Design review of a nanobody against the bacterial toxin RelG

Target, toxin RelG: MAWRAELSPRALKQLSKLDKPTARRIIDYLRETASGEDPRSRGKGLTGNLAGLWRYRVGNYRIIASIEDDELLILAINIDHRSRIYR

Starting nanobody, numbered sequentially along the chain: EVQLVESGGGLVQPGGSLTLSCAASGSTFSTYTMAWYRQAPGKKRELVAGIDNVGNTYYMDSVKGRFTISRDNAKNSVYLQMNSLRAEDTAVYYCTARGSIGGITFGPQYWGQGTLVTVSS

The predicted pose of the binder on its target:
Amino acid sequence: MAWRAELSPRALKQLSKLDKPTARRIIDYLRETASGEDPRSRGKGLTGNLAGLWRYRVGNYRIIASIEDDELLILAINIDHRSRIYR
Amino acid sequence: EVQLVESGGGLVQPGGSLTLSCAASGSTFSTYTMAWYRQAPGKKRELVAGIDNVGNTYYMDSVKGRFTISRDNAKNSVYLQMNSLRAEDTAVYYCTARGSIGGITFGPQYWGQGTLVTVSS
Repeated sequence: MAWRAELSPRALKQLSKLDKPTARRIIDYLRETASGEDPRSRGKGLTGNLAGLWRYRVGNYRIIASIEDDELLILAINIDHRSRIYR
Repeated sequence: EVQLVESGGGLVQPGGSLTLSCAASGSTFSTYTMAWYRQAPGKKRELVAGIDNVGNTYYMDSVKGRFTISRDNAKNSVYLQMNSLRAEDTAVYYCTARGSIGGITFGPQYWGQGTLVTVSS
């Protein structure tokens, strides 16, 4: 089963603000995750206000994603520094 | 802005072959992820095959081994070679384009008008 990855407008803007090596690591991570058979084999399901969403980690950054099974899509909706997410 | 024109649809017998073509215009083709979607009557639109801006390909399970997507950046074209066609492949096939970076898509998705493929005895 072939998955694909996409960036929301917010995630694209967040990614554009990162240094190039960090942005590349995040892009490579998402591409690698989509090339696997199960996008949920990495990361962790979220609860509470974010129930139904998925979280990946790349270095000091968290990627919040919507996994759309019907479209075989990993939609990255937020990319932010881990400390900002908790505060 | 991208404009997409599909061609190559038609009526074929089960077990037959057909090649769909999609010509793109309006912007830089080589930076786009291209894909084919299809929609059969009464069914949801589904991704059939895709090819990203660096050449990686993706296929839905039911078409693997039968369909091949390819692109020719010099001709701003993407192709879908369909072999061993079955009745279940009957659908309107749509060419699509979307901006991409490192194989990851973003922004608006552009659609062609569609080309009908009918597989029937």

All structures and effects on binding described here were computed predictions, not measurements.

Mutant 1. Following T105L, RelG was predicted to be bound far less well than by the starting design. In the binder's CDR3 loop, T105 had paired its backbone with those of target A5 and L7 on a strand, and had made a further hydrogen bond to the backbone of A5. Leucine is larger and has no hydroxyl, either of which could have upset this arrangement, and the mutant could not be placed reliably on the target.

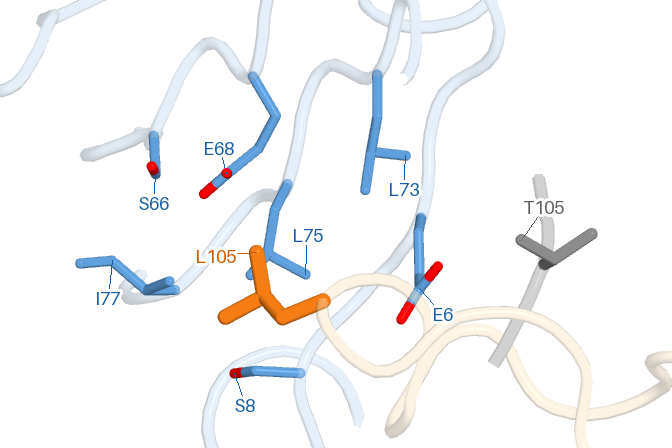
T105L overlaid on the earlier pose near target E6, S8 and L73, with the old side chain in gray, the new one in orange and target residues in blue. Dashes in these pictures mark polar contacts in a single prediction; the description keeps to bonds found in a majority of the models.

Mutant 2. R98S seemed to hurt predicted binding severely. Binder R98, also in CDR3, had rested against target E6 and formed a salt bridge with it, despite lying near the like charge of target R4. Serine is short and neutral, so loss of the salt bridge was a likely reason that no convincing complex emerged.

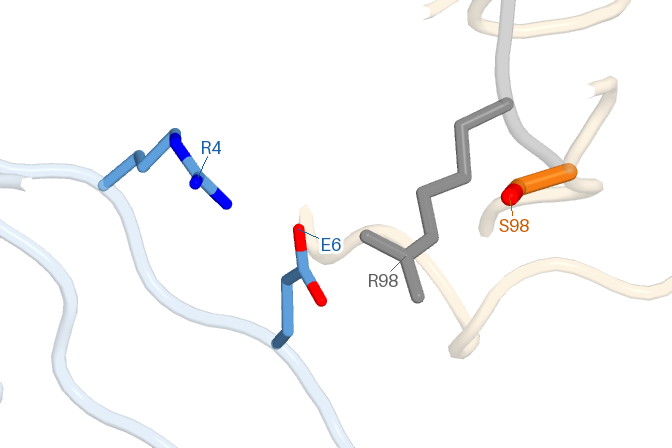
R98S beside target R4 and E6.

Mutant 3. With R98G, the binder was expected to bind much less tightly. Glycine left no side chain to meet target E6, and the binding mode was again uncertain. Added loop flexibility may have contributed, but the similar result with serine pointed to the missing charge and reach.

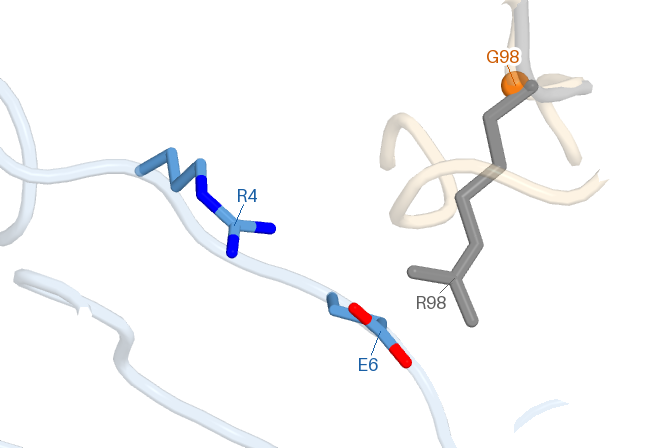
R98G overlaid on the earlier pose, with target R4 and E6.

Mutant 4. Carrying Y58V, the binder was greatly impaired in modelled binding relative to the starting design. Y58 in CDR2 had made no consistent contact with RelG, yet the valine mutant had no dependable position on it. The contacts did not explain this loss, although the aromatic ring may have helped shape the nanobody's binding face.

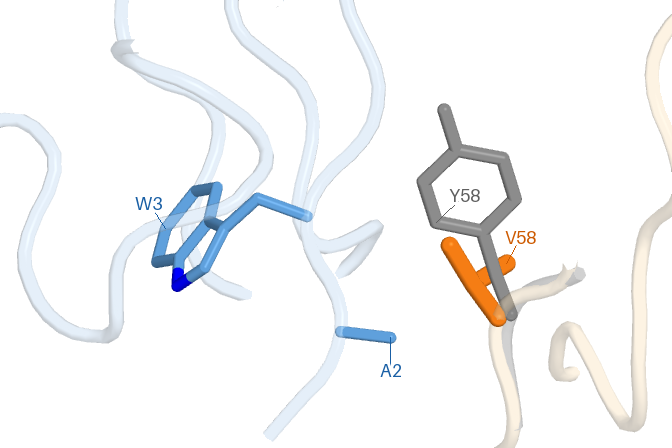
Y58V overlaid on the earlier pose, with target A2 and W3.

Mutant 5. Against the starting design, V54L+I104V was predicted to win on binding. In CDR2, V54 had lacked a steady partner, whereas the longer L54 grazed target R31. In CDR3, V104 kept the isoleucine's contacts with target A5, E6, L7 and R31 and exchanged L30 for I27, still sitting between strand and helix. Binder Y58 also came to rest against target R4. The hydrophobic fit may have improved, but neither mutation was tested alone. The double mutant became the working design.

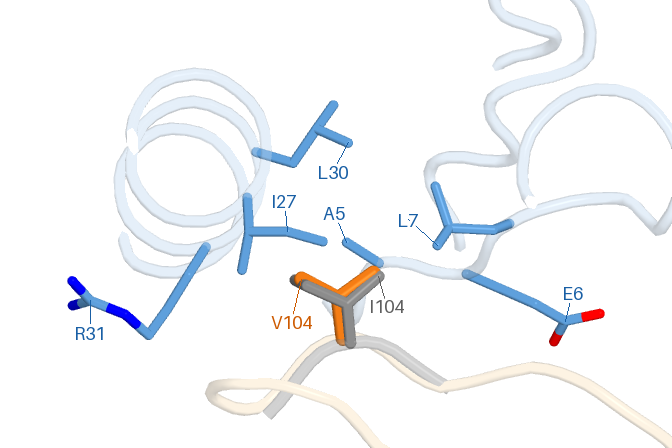
I104V among target A5, E6, L7, I27, L30 and R31.

Mutant 6. T105Y was introduced, and the computed outcome was a steep decline in binding. Where binder T105 had been hydrogen bonded to target A5 and L7, the tyrosine mutant gave no trustworthy arrangement. Tyrosine carries its hydroxyl at the far end of a bulky ring, probably too far out to stand in for that of threonine.

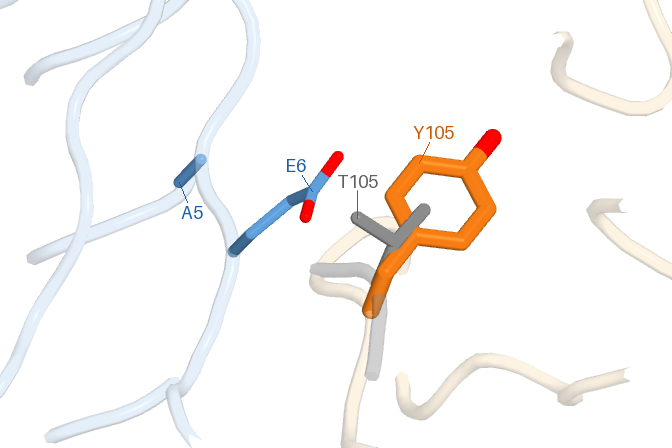
T105Y beside target A5 and E6.

Mutant 7. Following N56S, RelG was predicted to be bound about as well as by the working design. N56 in CDR2 had no lasting contact, while S56 brushed target R31 and binder D52 gained a salt bridge to that same arginine. These additions brought no clear benefit, perhaps because pairing charges also costs them contact with water. N56 was retained.

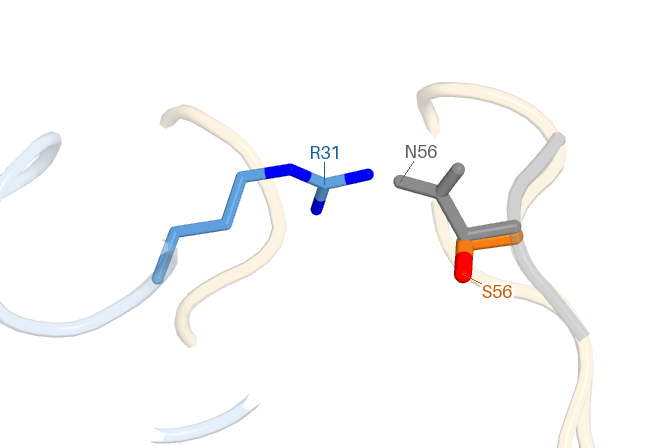
N56S beside target R31.

Mutant 8. T105L, now made in the working design carrying V54L+I104V, again seemed to hurt modelled binding badly. The pairing of binder T105 with target A5 and L7 gave way to a poorly defined complex. The neighboring valine and the altered CDR2 evidently had not made leucine acceptable here.

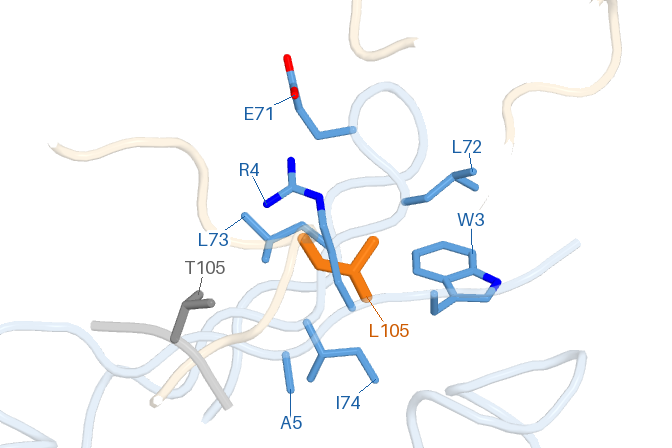
T105L overlaid on the earlier pose near target W3, R4, A5 and L72.

Mutant 9. With R98K, the binder was expected to bind more tightly. Lysine kept the salt bridge to target E6 and stayed near target R4, but lost the arginine's close packing against E6. Binder T105 gained a hydrogen bond to E6, and framework D61 came against target D70 despite their like charges. The slimmer cation may have let E6 engage K98 and T105 together. R98K joined the working design.

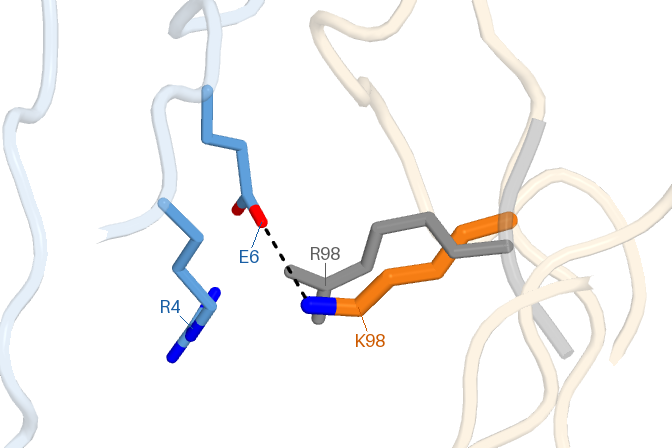
R98K beside target R4 and E6.

Mutant 10. Carrying T105L+F106Y, the binder was strongly impaired in predicted binding relative to the working design. L105 preserved the backbone pairing with target A5 and L7 and touched E6, but lost the threonine's other hydrogen bonds to A5 and E6. In CDR3, Y106 lay against target L12 as F106 had. The binder shifted, separating its D61 from target D70 and its K98 from target R4. Given its earlier results, T105L could have accounted for the decline, leaving the effect of F106Y unknown.

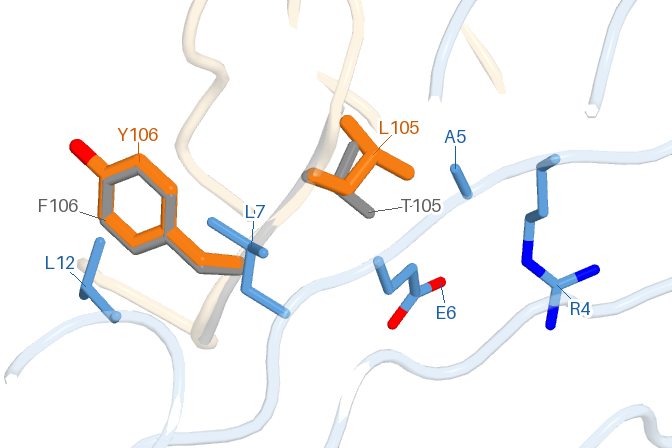
T105L+F106Y with target R4, A5, E6, L7 and L12.

Mutant 11. Against the working design, G102E+F106K was predicted to lose heavily on binding. The backbone of G102 in CDR3 had hydrogen bonded to target R31, and F106 had covered target L12. No credible placement was found for the mutant. Lysine would be a poor partner for a leucine, and replacing glycine could have strained the loop even with an arginine nearby to attract the glutamate, but these effects were not separated.

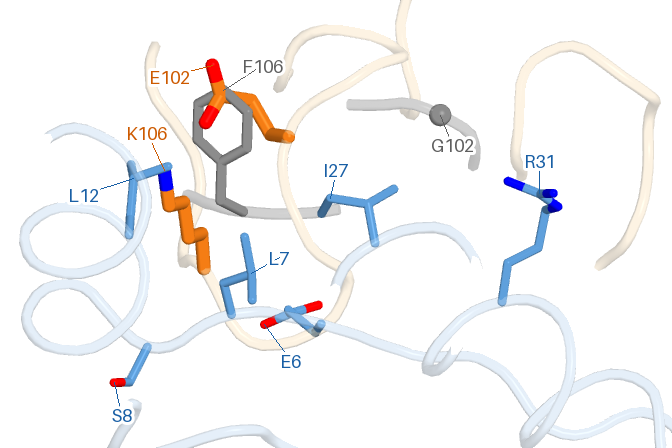
G102E+F106K overlaid on the earlier pose near target L7, L12, I27 and R31.

Mutant 12. I101W+T105Y was introduced, and the computed outcome was a large decline in binding. Binder I101 in CDR3 had leaned on I27 of a target helix, while T105 had bonded to target A5, E6 and L7. The new complex was too uncertain for contacts to be assigned. Since T105Y had already been damaging alone, the result said little about tryptophan at 101.

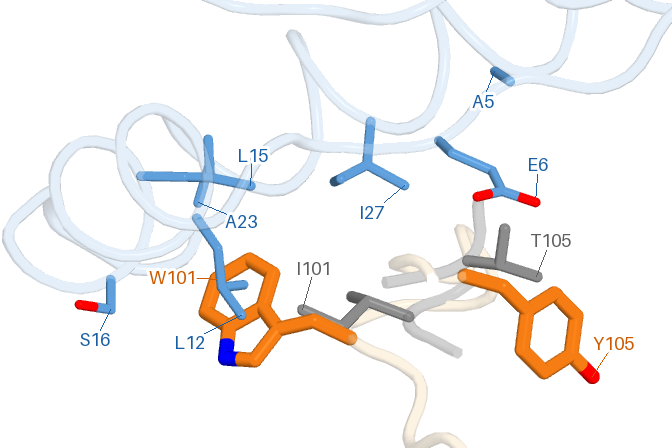
I101W+T105Y near target A5, E6, L12, L15 and I27.

Mutant 13. Following G99L, RelG was predicted to be bound far better than by the working design. Neither glycine nor leucine at this CDR3 position made steady contact with the target, and the differences appeared elsewhere. In the binder's framework, Y37 settled against target E71 and hydrogen bonded to it, while L47 met target L72. The like-charge approaches of binder D61 to target D70 and binder K98 to target R4 disappeared. Leucine may have stiffened or repositioned CDR3 so that the framework sat better on RelG. G99L was carried forward.

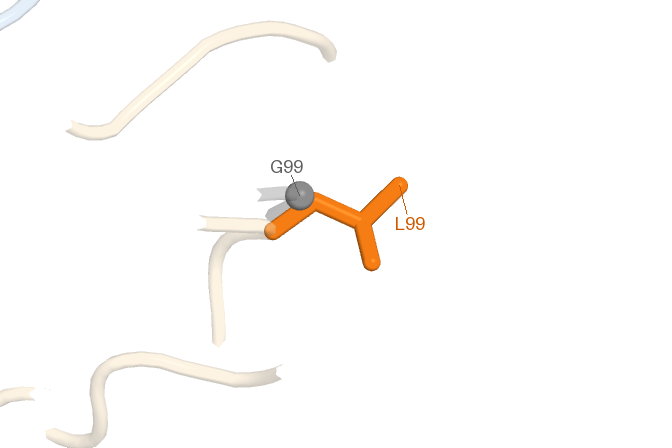
G99L, with no target residue near enough to be drawn.

Mutant 14. K98Y seemed to hurt predicted binding greatly. In the working design, K98 had both lain against target E6 and formed a salt bridge with it, whereas the mutant found no well-defined site. Tyrosine offered bulk without charge, which, together with the serine and glycine results, suggested that this position needed a cation.

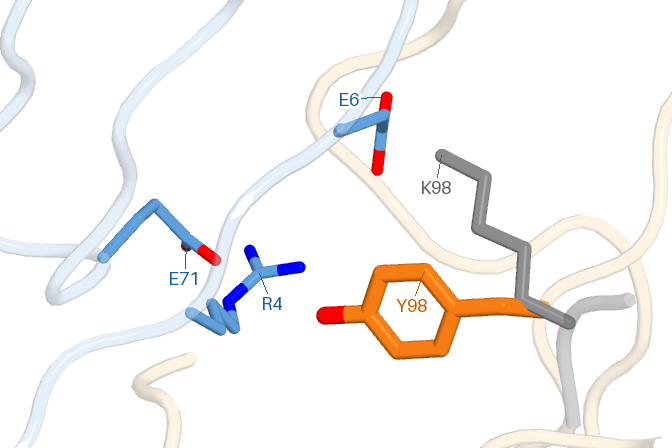
K98Y overlaid on the earlier pose, with target R4, E6 and E71.

Mutant 15. With G102A+F106L, the binder was expected to bind far less tightly. By this stage binder G102 had only skimmed target I27 and R31, while F106 still sat against target L12. Although both replacements were nonpolar, the mutant's orientation on RelG was unresolved. The loop may have needed the backbone freedom of glycine, the broad ring of phenylalanine, or both.

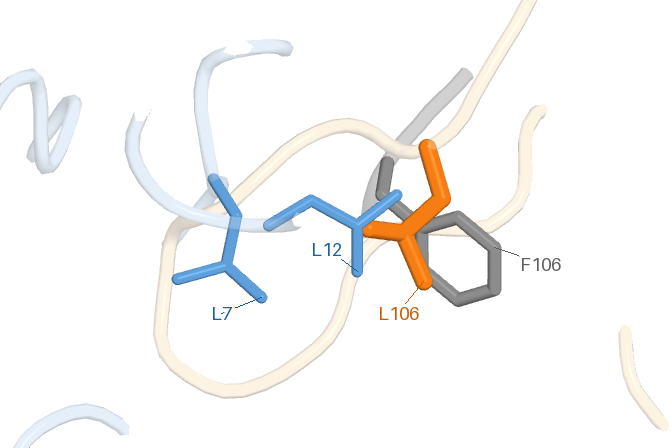
F106L overlaid on the earlier pose, with target L7 and L12.

Mutant 16. Carrying V104I+T105V, the binder was sharply impaired in modelled binding relative to the working design. I104 returned to its original contacts, reaching target L30 and R31 in place of I27. V105 kept the backbone pairing with target A5 and L7 and touched E6, but lost the additional hydrogen bonds to A5 and E6. Valine is nearly the shape of threonine, so this suggested a role for the hydroxyl itself, though the reversion at 104 may have shared the cost.

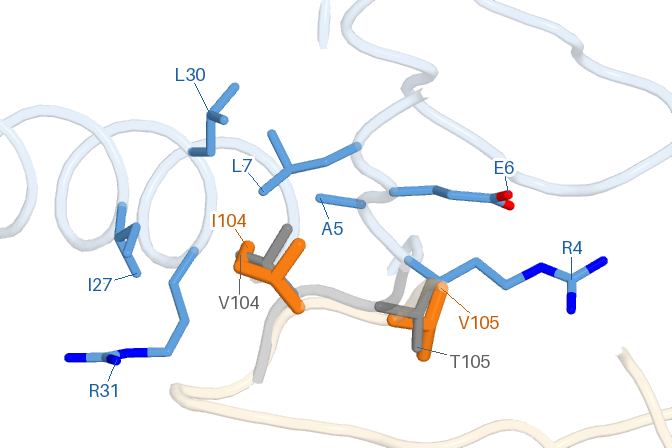
V104I+T105V among target A5, E6, L7, I27, L30 and R31.

Mutant 17. Against the working design, T105P was predicted to lose on binding by a wide margin. Proline lacks both the hydroxyl and the backbone amide hydrogen of threonine, so it could not have reproduced the bonding to target A5, E6 and L7. This probably explained why no reliable complex was obtained.

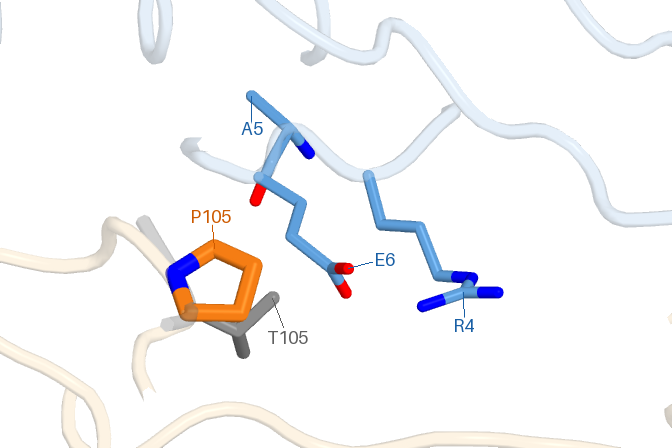
T105P overlaid on the earlier pose, with target R4, A5 and E6.

Mutant 18. T105F was introduced, and the computed outcome was a severe decline in binding. A large nonpolar ring replaced the small polar side chain beside target A5, E6 and L7, and the binder's position became doubtful. As with leucine, added bulk and lost hydrogen bonds were the likely causes.

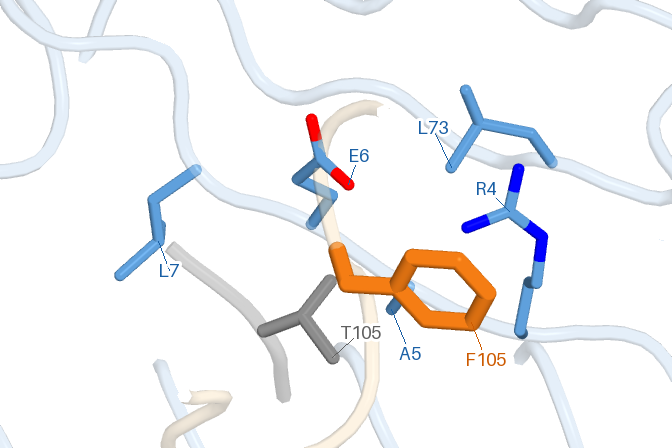
T105F overlaid on the earlier pose, with target R4, A5, E6, L7 and L73.

The best design overall was mutant 13, which carried V54L+R98K+G99L+I104V. Its complex was modelled with confidence, and it was predicted to bind far better than the starting nanobody.

Final sequence: EVQLVESGGGLVQPGGSLTLSCAASGSTFSTYTMAWYRQAPGKKRELVAGIDNLGNTYYMDSVKGRFTISRDNAKNSVYLQMNSLRAEDTAVYYCTAKLSIGGVTFGPQYWGQGTLVTVSS

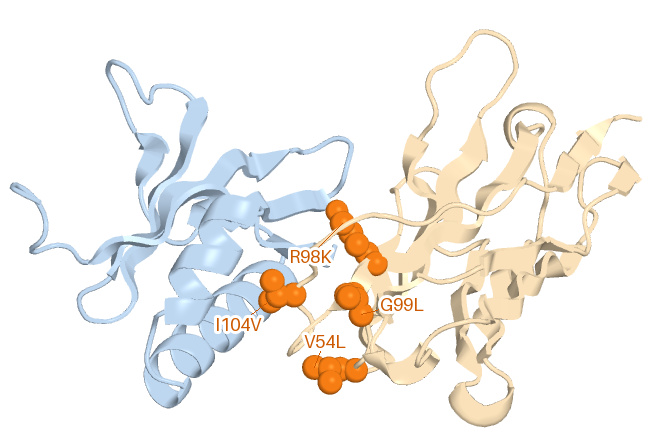
The whole final complex, with RelG in pale blue, the nanobody in pale orange and the side chains of V54L+R98K+G99L+I104V as orange spheres.

The predictions favored a binder whose CDR3 paired with the RelG strand from A5 to L7. At binder position 105 they favored threonine, which added hydrogen bonds to that pairing, and at 98 a positive charge facing target E6, with lysine preferred to arginine. Hydrophobic side chains flanked T105, with V104 between the target strand and I27, and F106 on target L12. Valine at 104 was supported only together with L54, which lay against target R31. Leucine was much preferred to glycine at 99, apparently through an indirect effect.

The favored interface also extended beyond CDR3. Binder Y37 hydrogen bonded to target R4 and E71, binder L47, Y58 and M60 gathered around target L72, and binder D61 touched target M1. The predictions argued against removing the charge at 98, putting a bulky residue or proline at 105, and shrinking Y58 to valine. Valine at 105 and replacements of I101, G102 or F106 appeared only in double mutants that fared poorly, so keeping the original residues there was the cautious choice.